Antibody variants against an EFTu/EF1A C-terminal domain-containing protein

The target is a protein annotated as containing a translation elongation factor EFTu/EF1A C-terminal domain, and the sequence used here may be just one domain of it. Its site is a patch of strands and adjoining loops, where aromatic and aliphatic side chains mix with polar groups and accessible backbone. The binder is an antibody Fv made of VH and VL. All structures and binding effects described here come from computation, and none has been measured.

Target sequence: MIGTDENRAVLHVEVIFWSGKRKIPPSLVSGKYCPHFVVTGTTEYLGVCFLDGTECTFDTPALGNAQPLYPDTIDYAPLENNAEFLIYEGASAVGKGRVLGRTVPYKVKQQRK

Starting Fv: VH: QVQLVQSGAEVKKPGSSVKVSCKASGGTSSYLDLSWVRQAPGQGLEWMGWIISVIDRANYAQKFQGRVIITADESSNTAYMELNSLKSEDTAVYYCAKPPEPRGKVGDDGPQYAFDIWGQGTMVTVSS VL: DIVLTQTPLSLPVSLGDQASISCRSSQSLEDSAGNSYLHWYLQKPGQSPKLLIYKVSNRYSGVPDRFSGSGSGTDFTLKISRVEAEDLGVYFCSQMRYDFIATFGAGTKLELK

Residues are numbered sequentially along each chain, not by an antibody numbering scheme. In the starting model, VH CDR-H1 and CDR-H2 meet the target around Q67 to D72. CDR-H3 reaches target H36, T43 to Y45 and Y70, while VL covers target Y33, C34 and E89 to S92. A script chooses the changes, and each variant is built on and compared with the baseline, the best design so far.

1. VH Y113F removes the hydroxyl from a CDR-H3 tyrosine that lies against target H36 and hydrogen bonds to it. The change is predicted to be severely damaging, and the starting design remains the baseline. The variant cannot be placed reliably on the target, so its contacts are unknown. Phenylalanine keeps the ring, which suggests that the hydrogen bond helps settle this starting pose, although it need not matter in other backgrounds.

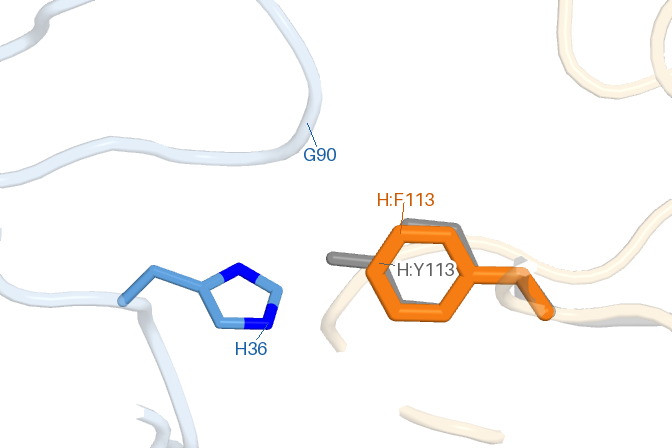
VH Y113F beside target H36 and G90, with the old side chain in gray, the new one in orange and target residues in blue. Each close-up shows one of several predicted models, with close polar atoms joined by dashes; only those that persist from model to model count as bonds in the text.

2. VH V54M lengthens a CDR-H2 side chain that rests against target Q67 and P71. Predicted affinity is lower, and the change is dropped. The modelled pose is uncertain. A short, branched valine may suit this surface better than a long, flexible methionine, even though both are hydrophobic.

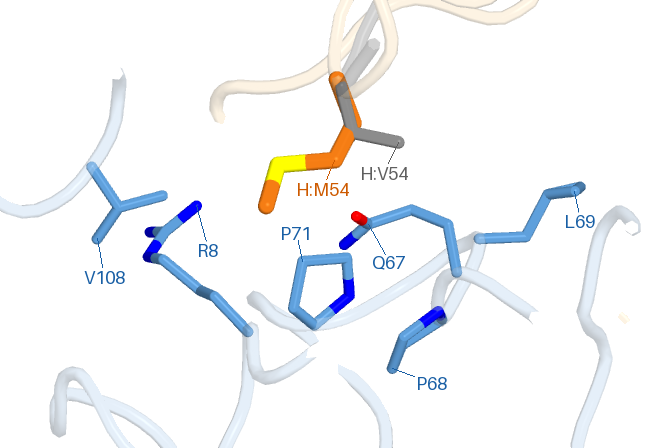
VH V54M with target R8, Q67, P68, L69, P71 and V108.

3. VH V106H alters a CDR-H3 valine that nestles among target V38, T43, Y45 and Y88 and makes a backbone-to-backbone hydrogen bond with T43. The variant is far inferior by the score and is not kept. No dependable pose emerges. A larger, polar imidazole probably fits this mostly hydrophobic niche poorly, and a poor fit could also disturb the backbone pairing.

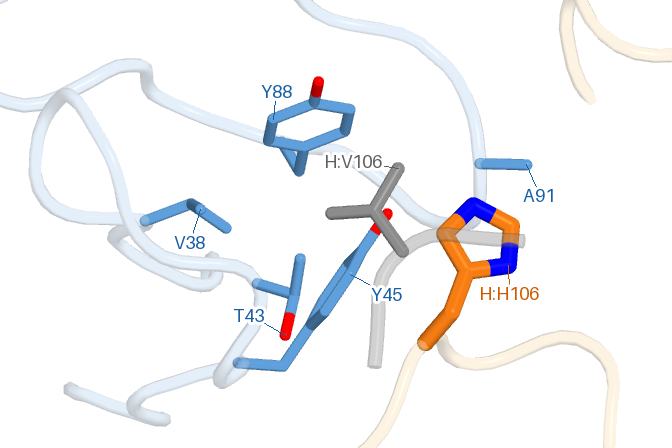
VH V106H among target V38, T43, Y45, Y88 and A91.

4. This variant combines VH V54K, VH R57Q and VL D31N. In the baseline, VH V54 touches target Q67 and P71, VH R57 lies against target G31, and VL D31 in CDR-L1 contacts and hydrogen bonds to target S92. Predicted affinity is much lower, so all are discarded. The binding geometry is unresolved and no change can be singled out, though lysine, like methionine, puts a long chain where the compact valine sat.

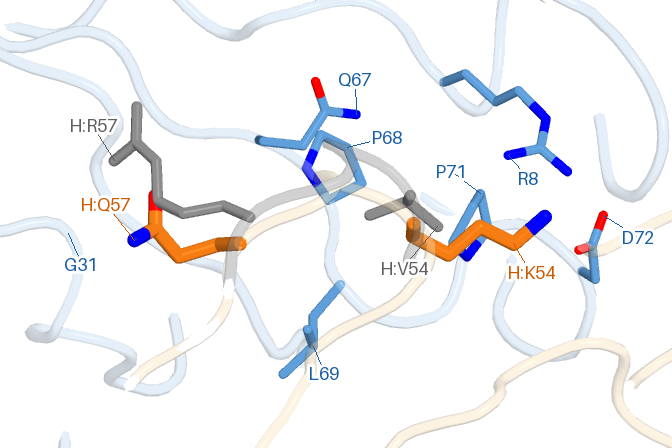
VH V54K and R57Q, overlaid on the baseline pose, with target R8, G31, Q67, P68, L69, P71 and D72.

5. VH T28N, VH R57P and VL D31S come together. VH T28 in CDR-H1 only grazes target T73, VH R57 meets target G31, and VL D31 bonds to target S92. The set is predicted to be strongly damaging, and the baseline stands. Again there is no trustworthy pose. Proline could distort CDR-H2, and serine lacks the charge and reach of aspartate. Both this variant and the previous one replace VH R57 and VL D31, so their effects cannot be separated.

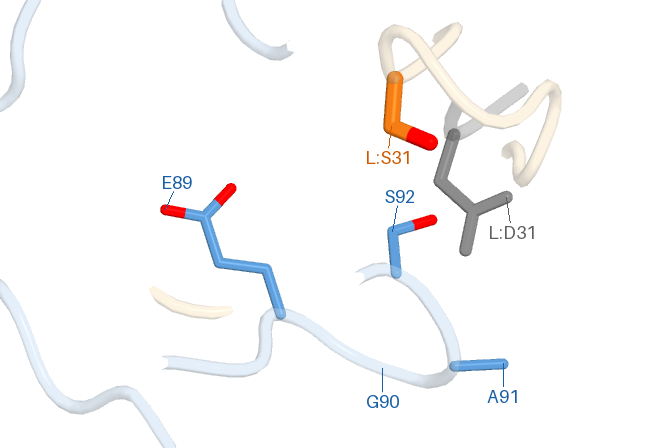
VL D31S near target E89, G90, A91 and S92.

6. VL Y98R replaces a CDR-L3 tyrosine that sits against target Y33 and E89 and hydrogen bonds to E89. By the score the variant is far inferior, and tyrosine stays. The model gives no clear placement. Arginine might seem a natural partner for a glutamate, but the result suggests that a positive charge cannot stand in for the ring's shape and the position of its hydroxyl.

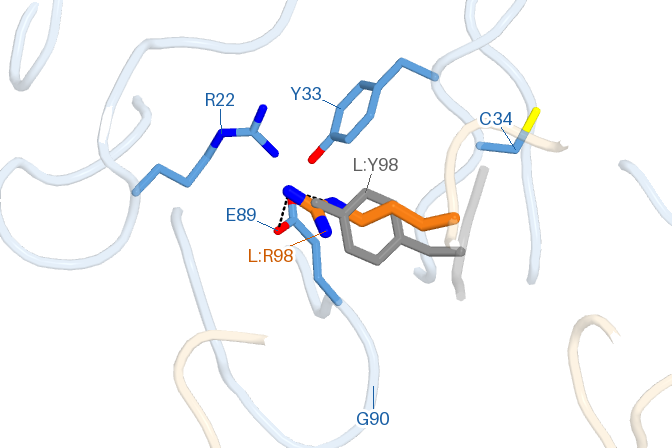
VL Y98R with target R22, Y33, C34, E89 and G90.

7. The changes are VH S30D, R103F and V106A. VH S30 hydrogen bonds to target D72, VH R103 brushes target T73, and VH V106 fills the niche by target V38 and Y88. Predicted affinity is far lower, and none is retained. With no reliable pose, the causes are conjecture: the new aspartate may repel target D72, and alanine may leave the niche underfilled. The share of R103F is unknown.

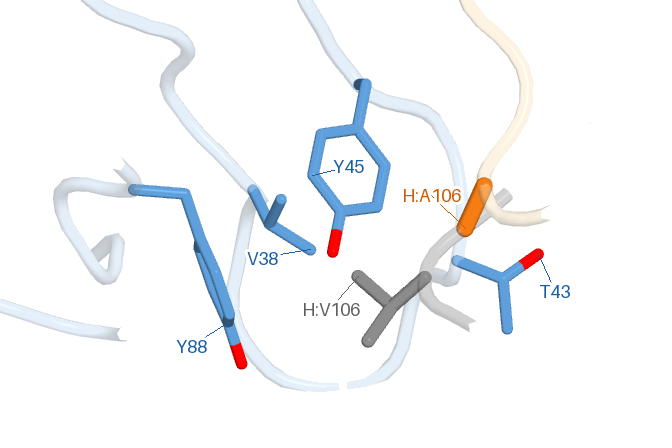
VH V106A with target V38, T43, Y45 and Y88.

8. VH P99R changes a proline at the base of CDR-H3 that has no persistent contact with the target. It is predicted to be highly advantageous and becomes part of the baseline. The arginine hydrogen bonds to target Y70. Elsewhere, the VH S30 backbone gains a bond to target D72, VH V54 reaches target L69, and VH I55 takes over the contact with target C49 from VH I52. The long hydrogen bond donor probably bridges a gap that proline could not, and removing proline's backbone constraint may also help the loop settle.

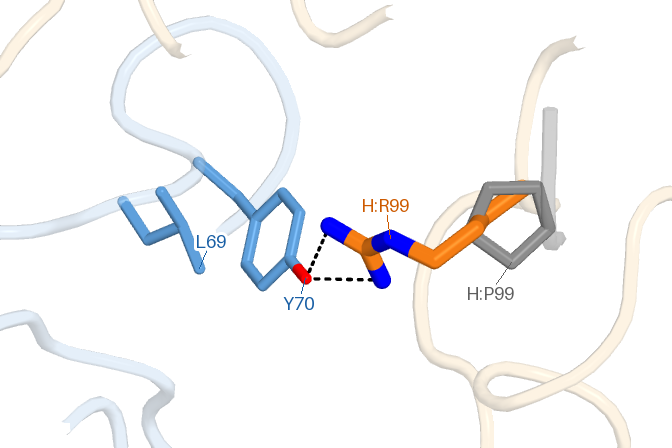
VH P99R with target L69 and Y70.

9. VL R97L replaces a CDR-L3 arginine that makes no lasting target contact. The variant is far inferior by the score, so the baseline keeps arginine. Leucine does not engage the target either. VL D99 gains contact with target K32, but VH R99 loses its bond to target Y70, VH P102 leaves target I74, and VH K105 no longer lies against target E44. The effect appears indirect, perhaps because VL R97 helps support the neighboring CDR-H3.

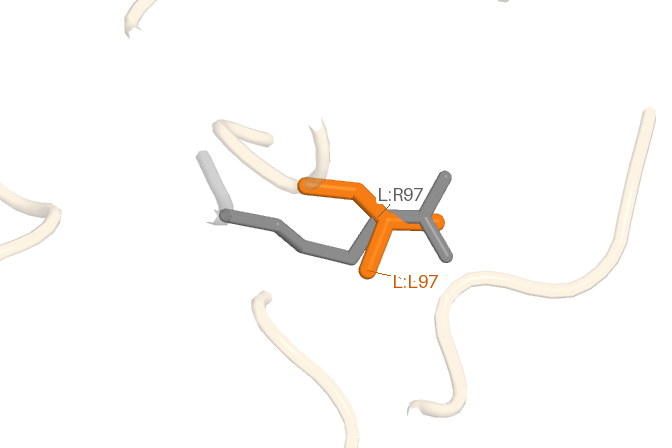
VL R97L, with no target residue close enough to be drawn.

10. This variant carries VH V106W, VH Y113G and VL F100Y. In the current baseline, VH V106 touches target V38, T43 and Y88 and pairs with the T43 backbone. VH Y113 now only skims target H36 and G90, and VL F100 rests against target C34 and L69. The combination is predicted to be very damaging and is rejected. Its pose is undetermined. Tryptophan is plausibly too bulky for the valine's niche, though the other changes may contribute.

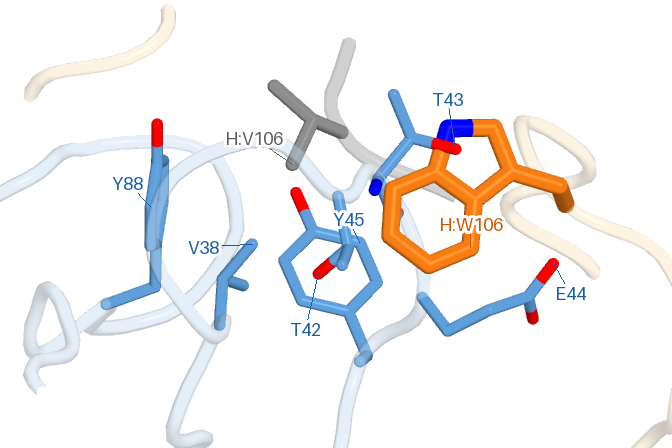
VH V106W, overlaid on the baseline pose, with target V38, T42, T43, E44, Y45 and Y88.

11. VH P102S replaces a CDR-H3 proline lying against target Y70 and I74. Predicted affinity is about the same, and the baseline does not change. Serine keeps the Y70 contact but not the one with I74. VH R57 picks up target L51, while VH K105 loses its contact and salt bridge with target E44. These shifts seem to have little net effect, so the proline ring looks dispensable here.

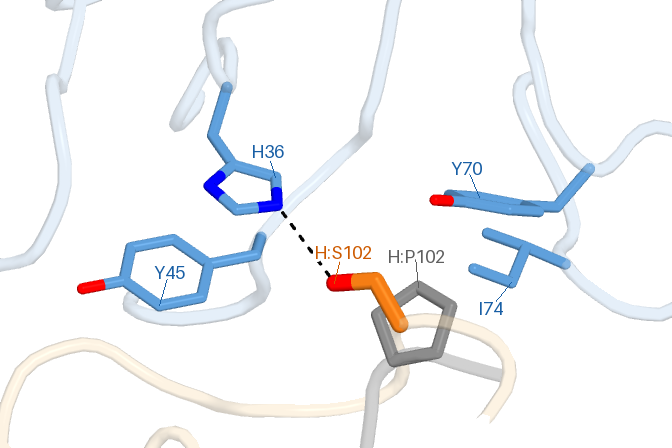
VH P102S with target H36, Y45, Y70 and I74.

12. VH T28I puts a hydrophobic side chain where threonine makes only glancing contact with target D72 and T73. It is predicted to be tolerated, with no real gain, and is not carried forward. Isoleucine does settle against T73. A small added contact at the polar rim of the site probably contributes little.

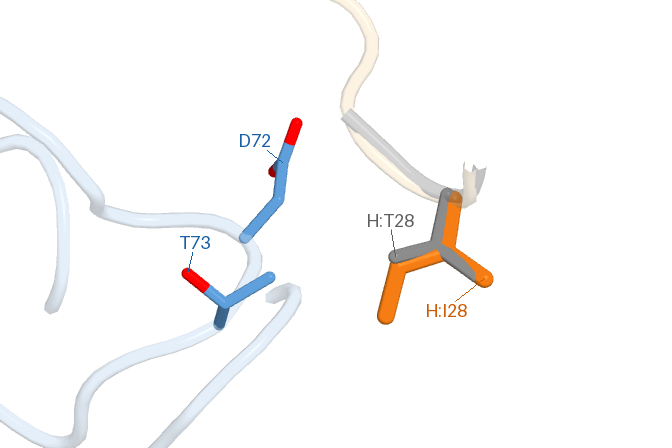
VH T28I next to target D72 and T73.

13. VH P102S returns, accompanied by VH A58T in CDR-H2 and VH A114Y in CDR-H3. The proline contacts target Y70 and I74, and neither alanine touches the target consistently. The variant is far superior by the score, and all three changes enter the baseline. VH S102 now hydrogen bonds through its backbone to target H36 and Y70, and through its side chain to H36, while still lying against Y70. VH T58 and Y114 make no stable target contact. The VH V54 backbone gains a bond to target Q67, VH R103 meets target I74, and VH P111 meets target H36. VH N59 loses a hydrogen bond to target K32, and VH K105 loses its contact and salt bridge with target E44. Serine offers a backbone NH and a hydroxyl that proline lacks, but it was neutral alone. One or both of its companions may position the loop to use these groups.

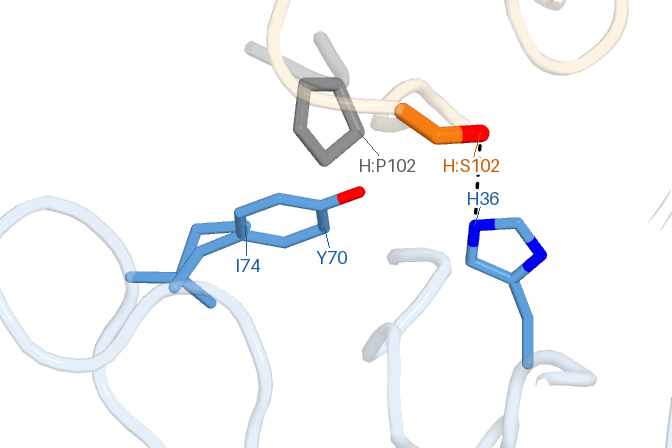
VH P102S with target H36, Y70 and I74.

14. VH I52M, VH E101Y and VL Y98F are made together. VH I52 touches target L69, and VH E101 lies against target Y70 and T73, with a hydrogen bond to T73. VL Y98 contacts target Y33 and E89, hydrogen bonds to R22 and pairs with the C34 backbone. Predicted affinity is lower, and the baseline holds. The new residues preserve the packing but lose all those hydrogen bonds. Bonds from VH S30, Y31 and the S102 backbone to target R8, L69 and H36, respectively, also disappear. New ones form from VH S29, N59 and R103 to target D72, K32 and T73, but apparently do not compensate. Packing alone seems insufficient, although no individual change can be blamed.

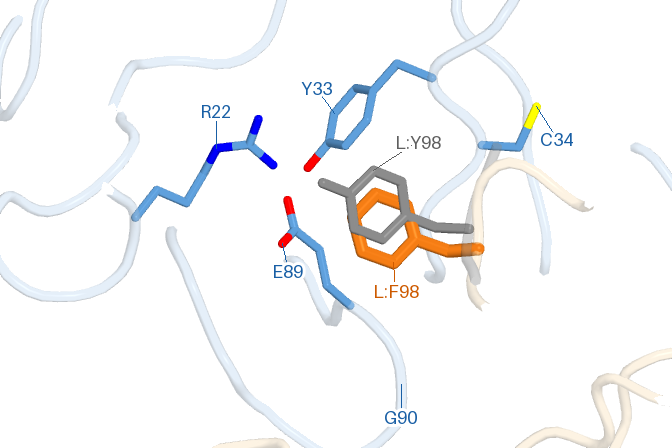
VL Y98F with target R22, Y33, C34, E89 and G90.

15. VH Y113G removes the whole side chain of a tyrosine that now leans on target H36 without a hydrogen bond. The change is predicted to be tolerated, scoring about level with the baseline, and is not adopted. Glycine makes no sustained contact, and VL Y37 loses its packing against target G90. The contrast with Y113F in variant 1 probably reflects the background: target H36 is now also held by VH S102 and P111, which may make the tyrosine redundant.

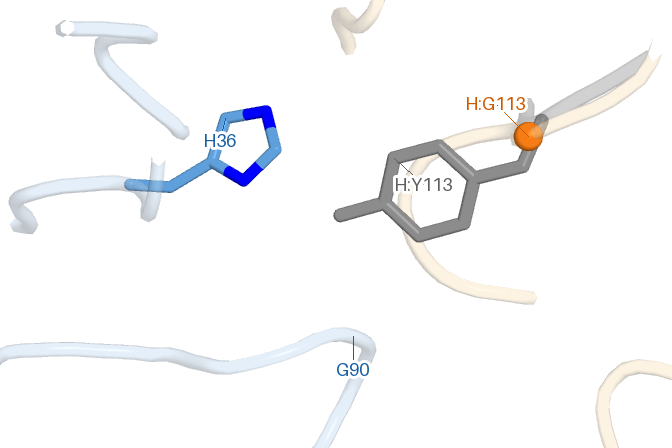
VH Y113G near target H36 and G90.

16. The changes are VH Y31D, I55A and V106Y. VH Y31 lies against target P71 and D72 and bonds to the L69 backbone. VH I55 covers target C49, L51 and Q67, and VH V106 occupies its niche, paired with target T43. Predicted affinity is much lower, and the set is discarded. Neither VH D31 nor Y106 holds a target contact, and VH A55 reaches only Q67. VH S30 loses its bonds to target R8 and D72, while VH R57 and Y113 gain backbone partners at target G31 and G90. The loss likely reflects several anchors weakening at once, including an acid placed near target D72 and another bulky ring in place of the valine.

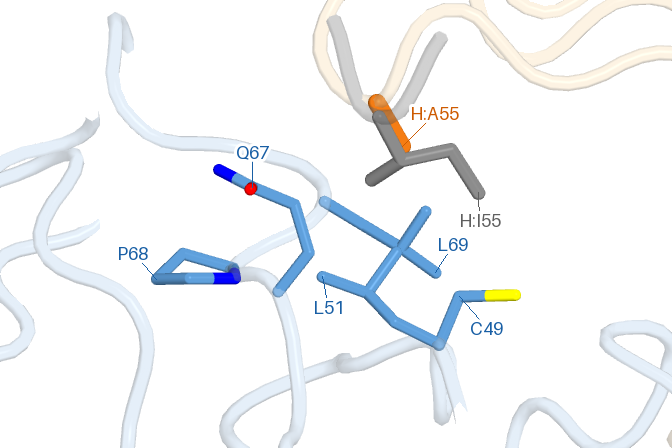
VH I55A with target C49, L51, Q67, P68 and L69.

17. VH S102E is combined with VL Y37R and VL Y98S. VH S102 hydrogen bonds to target H36 and Y70. VL Y37 rests against target G90 and bonds to the A91 backbone, and VL Y98 engages target R22, Y33, C34 and E89. The variant is far inferior by the score, leaving the baseline unchanged. VH E102 still touches H36 and Y70 but forms no hydrogen bonds with them. VL R37 has no regular target contact, VL S98 just grazes C34, and VL D31 loses its bond to the target A91 backbone. Losing both the VL rings and the serine's bonds is a plausible cause, with the share of each unknown.

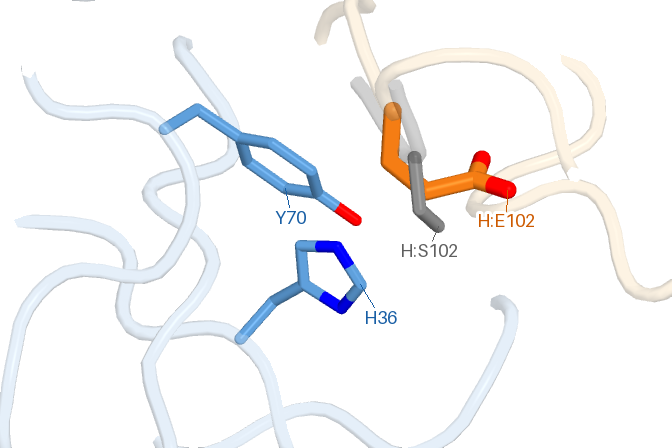
VH S102E with target H36 and Y70.

The best design is variant 13, which carries VH A58T, P99R, P102S and A114Y with VL unchanged. Its predicted affinity is far higher than that of the starting Fv, and its interface is modelled with confidence.

Final Fv: VH: QVQLVQSGAEVKKPGSSVKVSCKASGGTSSYLDLSWVRQAPGQGLEWMGWIISVIDRTNYAQKFQGRVIITADESSNTAYMELNSLKSEDTAVYYCAKRPESRGKVGDDGPQYYFDIWGQGTMVTVSS VL: DIVLTQTPLSLPVSLGDQASISCRSSQSLEDSAGNSYLHWYLQKPGQSPKLLIYKVSNRYSGVPDRFSGSGSGTDFTLKISRVEAEDLGVYFCSQMRYDFIATFGAGTKLELK

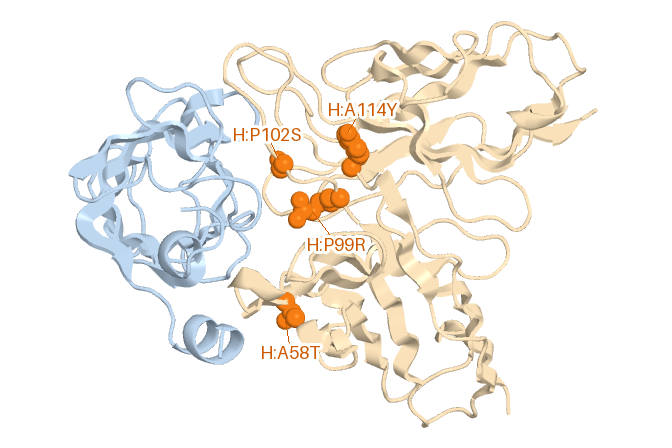
The final complex, with the target in pale blue, the binder in pale orange and side chains that differ from the start as orange spheres.

The predictions favor a binder that combines hydrogen bonds around target H36 and Y70 with closely fitted hydrophobic contacts on either side. In CDR-H3, they favor arginine at VH 99 to reach Y70, and a small serine at VH 102 in the company of VH T58 and Y114. They favor valine at VH 106, set among target V38, T43, Y45 and Y88, with the backbones of VH V106 and G104 paired to target T43 and Y45. Histidine there is predicted to be damaging alone, as are alanine, tryptophan and tyrosine within combinations.

Along target Q67 to D72, the favored model has a compact valine at VH 54, isoleucine at VH 55 extending to target C49 and L51, and the hydroxyl-bearing VH S30 and Y31. On the VL side it has tyrosines at 37 and 98, which both pack and hydrogen bond, along with D31 and F100. Of these positions, only VH 54 and VL 98 are tested in isolation, so support for the others is weaker.

The predictions argue against long side chains at VH 54, arginine at VL 98 and, less certainly, new acids near target D72. They also argue against replacing VL R97 with leucine, even though that residue makes no steady contact with the target. VH 28 accepts isoleucine without benefit, and VH Y113 appears dispensable only in the final background, where other residues hold target H36.